# Shaping a nanobody for a putative nickel-responsive regulator

How can a binder cover greasy side chains while satisfying the charges around them? This site on a putative nickel-responsive regulator poses that problem: its helices and loops mix leucine, isoleucine and exposed glycine backbone with histidine, lysine, arginine and glutamate.

Target sequence, possibly one domain of the protein: MLKRFSISMDDRLLKKFDDFVKKRNYNSRSHAIRDLIRNAIIETEIKEGNKDIFGTITLVYDHEAKGISGKITHLQHGYLSEIRAAIHVHVDKKNCLETLIVHGKANIIKEIAERLEGIKGVKHVKFVMTKPEV

Starting nanobody: QVQLQESGGGLVQPGGSLRLSCAASGLISKSNMPSWYRQAPGKERELVATTRIDKSRPQYADSVKGRFTISRDNAKNTVSLQMNSLKPEDTAVYYCNLFTFDRRDAELYWGQGTQVTVSS

All structures and outcomes here are computed, so any verdict on binding is a prediction from a modelled interface, not a measurement. Numbering runs sequentially along each chain, without an antibody scheme. Changes are always to the binder, and each design is compared with the parent, the best so far.

## Design 1

Q: What does A to L at position 106, in CDR3, do?

A: It scores far below the parent. The backbone of A106 hydrogen-bonds to target K71, but with leucine the model cannot place the binder reliably. The larger side chain may not fit.

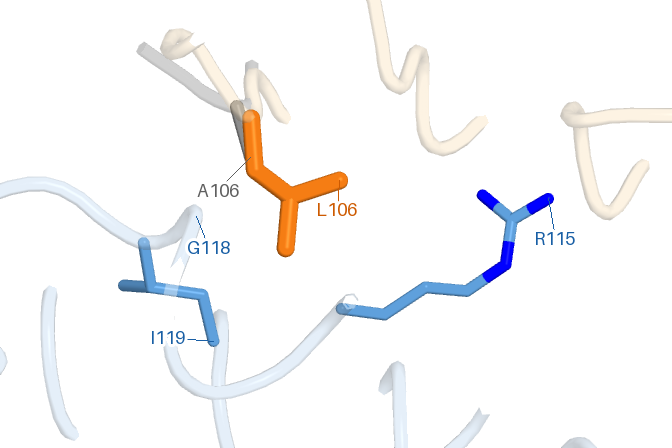
A to L at position 106 near target R115, G118 and I119, with the old side chain gray, the new one orange and target residues blue. Throughout, dashed lines are the polar contacts of just the one model drawn; the discussion ignores those that don't recur across predictions.

## Design 2

Q: How does L to S at position 108, in CDR3, fare?

A: It falls far below the parent. L108 rests against target K71 and H74, and serine yields no dependable pose, perhaps because it is too short to cover them.

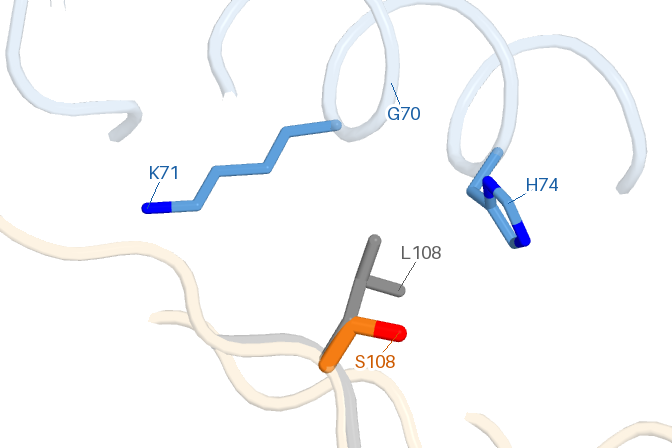
L to S at position 108, laid onto the parent's pose, with target G70, K71 and H74.

## Design 3

Q: What follows from S to D at position 31, in CDR1?

A: This design scores above the parent and replaces it. Serine only grazes target R115, whereas aspartate lies against it and forms a salt bridge. That charge pairing probably explains the gain.

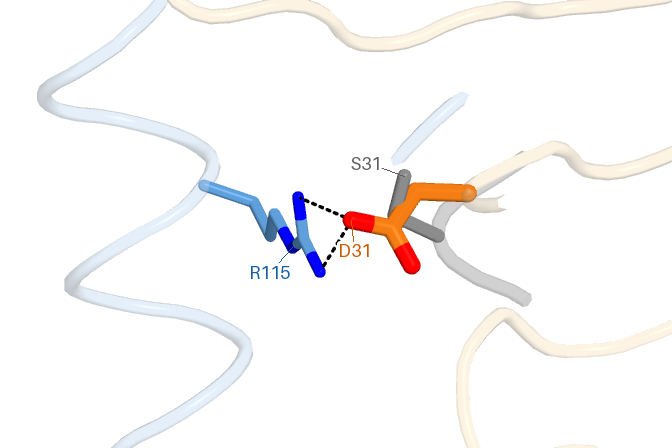
S to D at position 31 beside target R115.

## Design 4

Q: What about A to V at position 106?

A: The score drops below the parent's. Valine trades the backbone bond to target K71 for one to G118 and nestles against R115, G118 and I119. However, binder D31 and R52 lose their packing against target R115 and Y79, respectively, which may outweigh those additions.

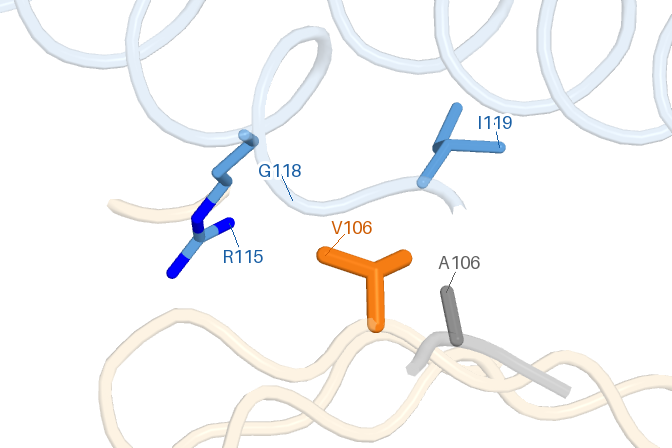
A to V at position 106 with target R115, G118 and I119.

## Design 5

Q: How do D to E at position 31, F to L at 99 and D to I at 105 combine?

A: They score far below the parent. E31 keeps the salt bridge to target R115 but not the packing. In CDR3, L99 still meets target K71, H74 and L75, while I105 gives up aspartate's salt bridge to K71 and hydrogen bond to the K120 backbone. Those polar losses may matter, but no change is isolated.

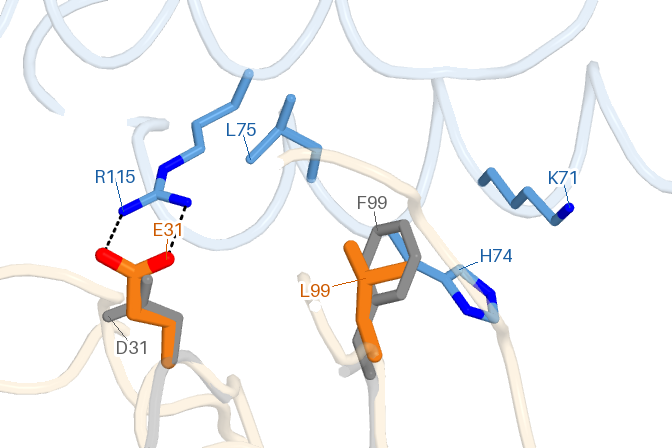
F to L at position 99 and D to E at 31, with target K71, H74, L75 and R115.

## Design 6

Q: What comes of K to D at position 55, R to K at 57 and A to V at 106?

A: The result is far below the parent. Neither CDR2 position, 55 or 57, holds a steady target contact before or after. V106 keeps the bond to target K71 and reaches G118 and I119, while binder E107 replaces D105 as K71's salt-bridge partner. The contacts do not explain so large a fall.

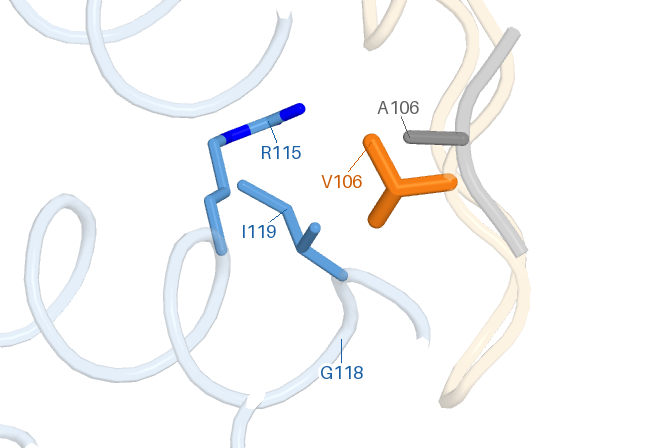
A to V at position 106 near target R115, G118 and I119.

## Design 7

Q: How does M to H at position 33, in CDR1, compare?

A: It scores far below the parent. Methionine leans on target L75; histidine leaves it and only brushes R115. A rigid, polar ring seems a poor substitute for a flexible, greasy chain here.

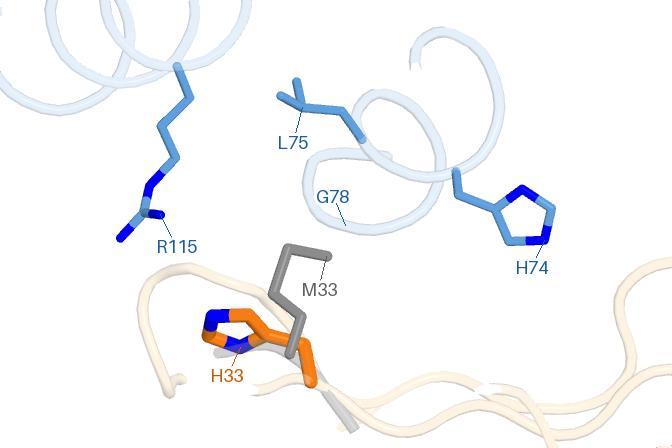
M to H at position 33 with target H74, L75, G78 and R115.

## Design 8

Q: What happens with R to K at position 52, I to R at 53 and F to V at 101?

A: The design lands far below the parent, with its placement uncertain. In the parent's CDR2, R52 pairs with target E82 and I53 lies against E111 and R115; in CDR3, F101 covers L75 and R115. Charge repulsion from R53 or lost bulk at 101 could contribute.

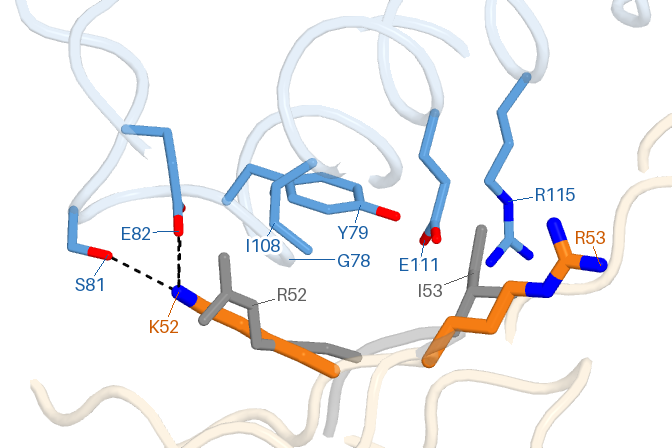
R to K at position 52 and I to R at 53, with target G78, Y79, S81, E82, I108, E111 and R115.

## Design 9

Q: Where does I to Y at position 53 leave the design?

A: It scores below the parent. Isoleucine touches target E111 and R115, and its backbone bonds to Y79. Tyrosine keeps no lasting contact, suggesting that the ring fits poorly.

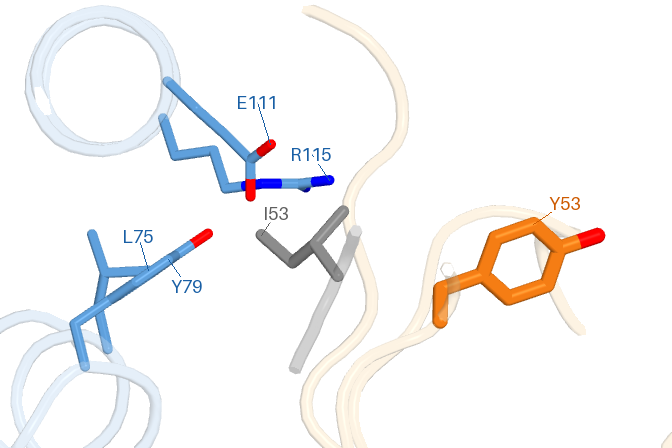
I to Y at position 53 with target L75, Y79, E111 and R115.

## Design 10

Q: And R to Y at position 52?

A: This comes in below the parent. Tyrosine preserves the hydrogen bond to the target's G78 backbone and the packing against G78 and Y79, but cannot form arginine's salt bridge to E82. Binder R57 takes over that pairing, apparently without making up for the loss.

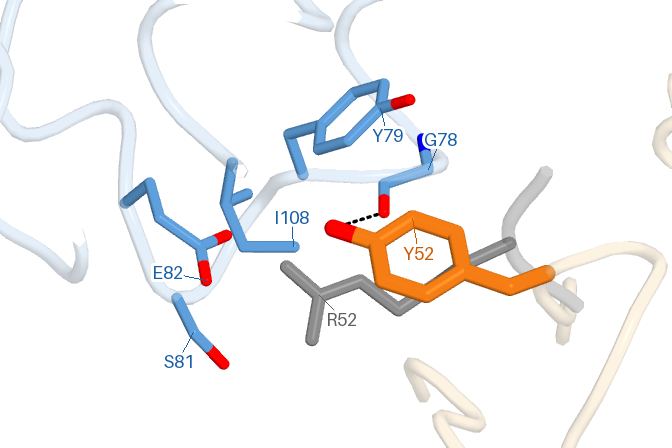
R to Y at position 52 with target G78, Y79, S81, E82 and I108.

## Design 11

Q: What do M to I at position 33, T to A at 100 and L to E at 108 give?

A: They give a score far below the parent's and no trustworthy pose. The parent's M33 contacts target L75, and its L108 contacts K71 and H74; T100, in CDR3, has no steady partner. Blame cannot be assigned to any one change.

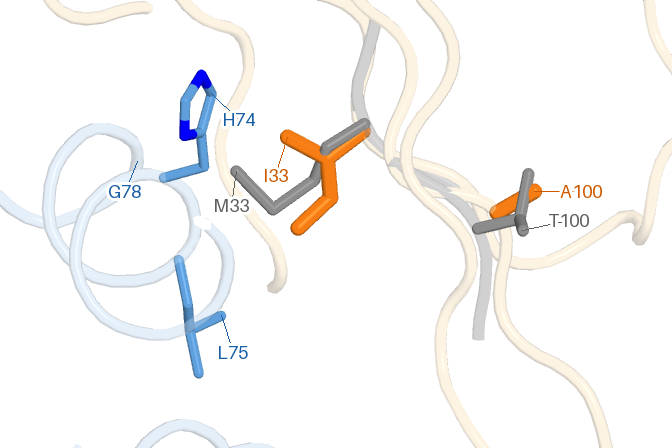
M to I at position 33 and T to A at 100, laid onto the parent's pose, with target H74, L75 and G78.

## Design 12

Q: How do D to M at position 31, R to H at 52 and Q to R at 59 fare?

A: Together they score far below the parent, and the binder's position is unresolved. They remove the partners of target R115 and E82, along with the CDR2 glutamine that hydrogen-bonds to L80 and S81. Losing several polar anchors at once is a plausible cause.

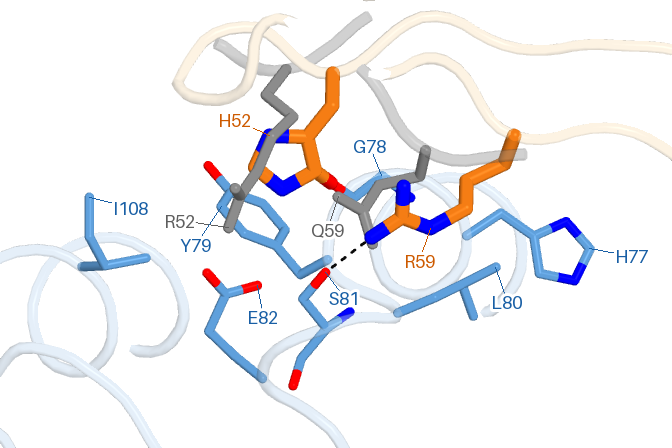
R to H at position 52 and Q to R at 59, with target H77, G78, Y79, L80, S81, E82 and I108.

## Design 13

Q: What results from D to S at position 54, A to V at 106 and L to E at 108?

A: The combination scores above the parent and is carried forward. In CDR2, D54 only skims the target, while S54 hydrogen-bonds to E111, possibly also easing repulsion between acids. V106 repeats its contacts from design 4. E108 keeps leucine's packing against target K71 and H74 and adds a hydrogen bond to H74. Binder R52 and R104 gain salt bridges to target E111 and E117, respectively. Valine alone scored below its parent, so the benefit seems to need the accompanying changes.

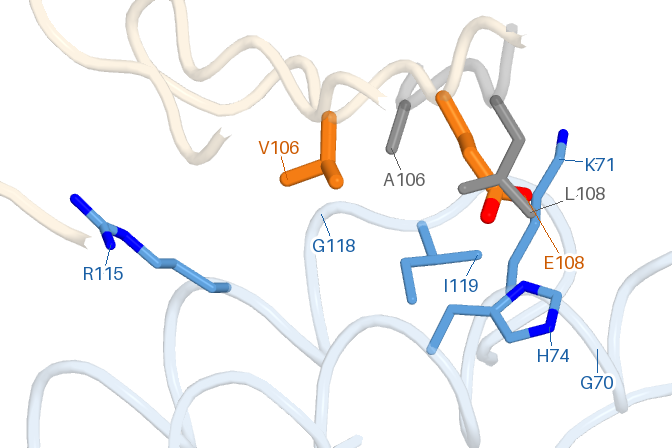
A to V at position 106 and L to E at 108, with target G70, K71, H74, R115, G118 and I119.

## Design 14

Q: What about R to M at position 52, F to L at 101 and V to A at 106?

A: The score sinks far below the parent's, and no pose is convincing. Methionine cannot reproduce the salt bridges to target E82 and E111, and the smaller residues offer less cover for L75, R115 and I119. Any of these losses may contribute.

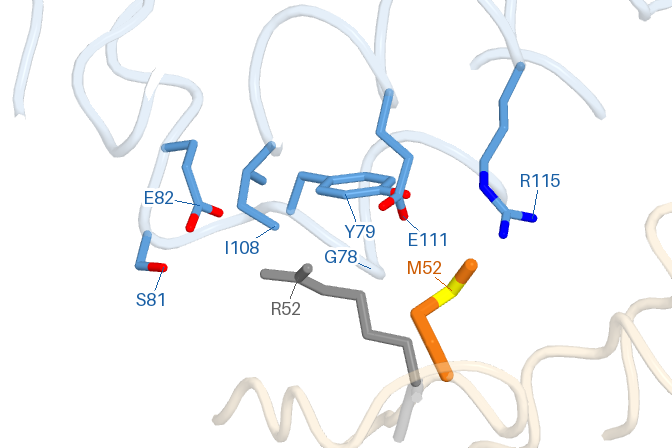
R to M at position 52 with target G78, Y79, S81, E82, I108, E111 and R115.

## Design 15

Q: What does D to T at position 105 do?

A: It scores below the parent. Both residues only graze target G118, so local contacts do not explain this. Binder R52 loses its salt bridge to target E111, hinting at an indirect effect.

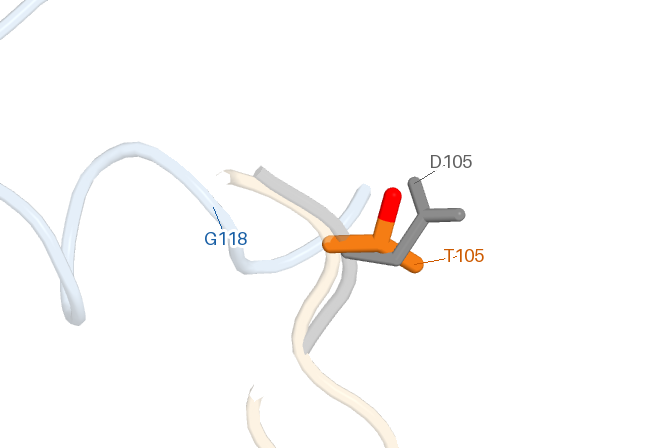
D to T at position 105 near target G118.

## Design 16

Q: How do M to I at position 33, F to L at 99 and E to D at 107 turn out?

A: They end up far below the parent. I33 leaves target L75, touching G78 and Y79; L99 loses K71; and D107, in CDR3, loses a faint touch on K120. Binder R52 and S54 also let go of target E111. Thinner cover over the helix may be responsible, though the changes cannot be separated.

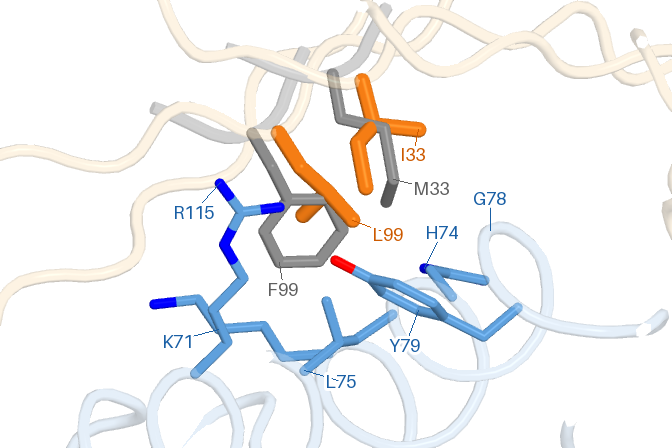
M to I at position 33 and F to L at 99, with target K71, H74, L75, G78, Y79 and R115.

## What this target wants

Design 13 is the best overall, carrying D31, S54, V106 and E108. It scores far above the start, with moderate confidence in its predicted interface.

Final nanobody: QVQLQESGGGLVQPGGSLRLSCAASGLISKDNMPSWYRQAPGKERELVATTRISKSRPQYADSVKGRFTISRDNAKNTVSLQMNSLKPEDTAVYYCNLFTFDRRDVEEYWGQGTQVTVSS

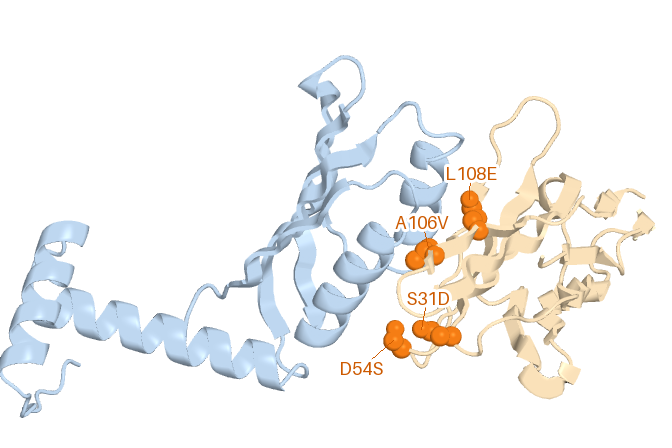
The final complex, with the target pale blue, the binder pale orange and side chains differing from the start as orange spheres.

The predictions favor a nonpolar center: binder M33, F99 and F101 over target L75, flanked by framework Y37, L47 and W110 along target H74 and H77. Around it they favor matched charges, with binder D31 facing target R115, R52 facing E82 and E111, and R104 facing E117.

Binder position 108 appears to need enough length to cover target K71 and H74. A small hydroxyl at 54, valine at 106 and glutamate at 108 are supported only as a set.

The predictions argue against histidine at binder position 33, tyrosine at 52 or 53, threonine at 105, leucine at 106 and serine at 108. Shrinking either central phenylalanine also looks risky, although that is tested only alongside other changes.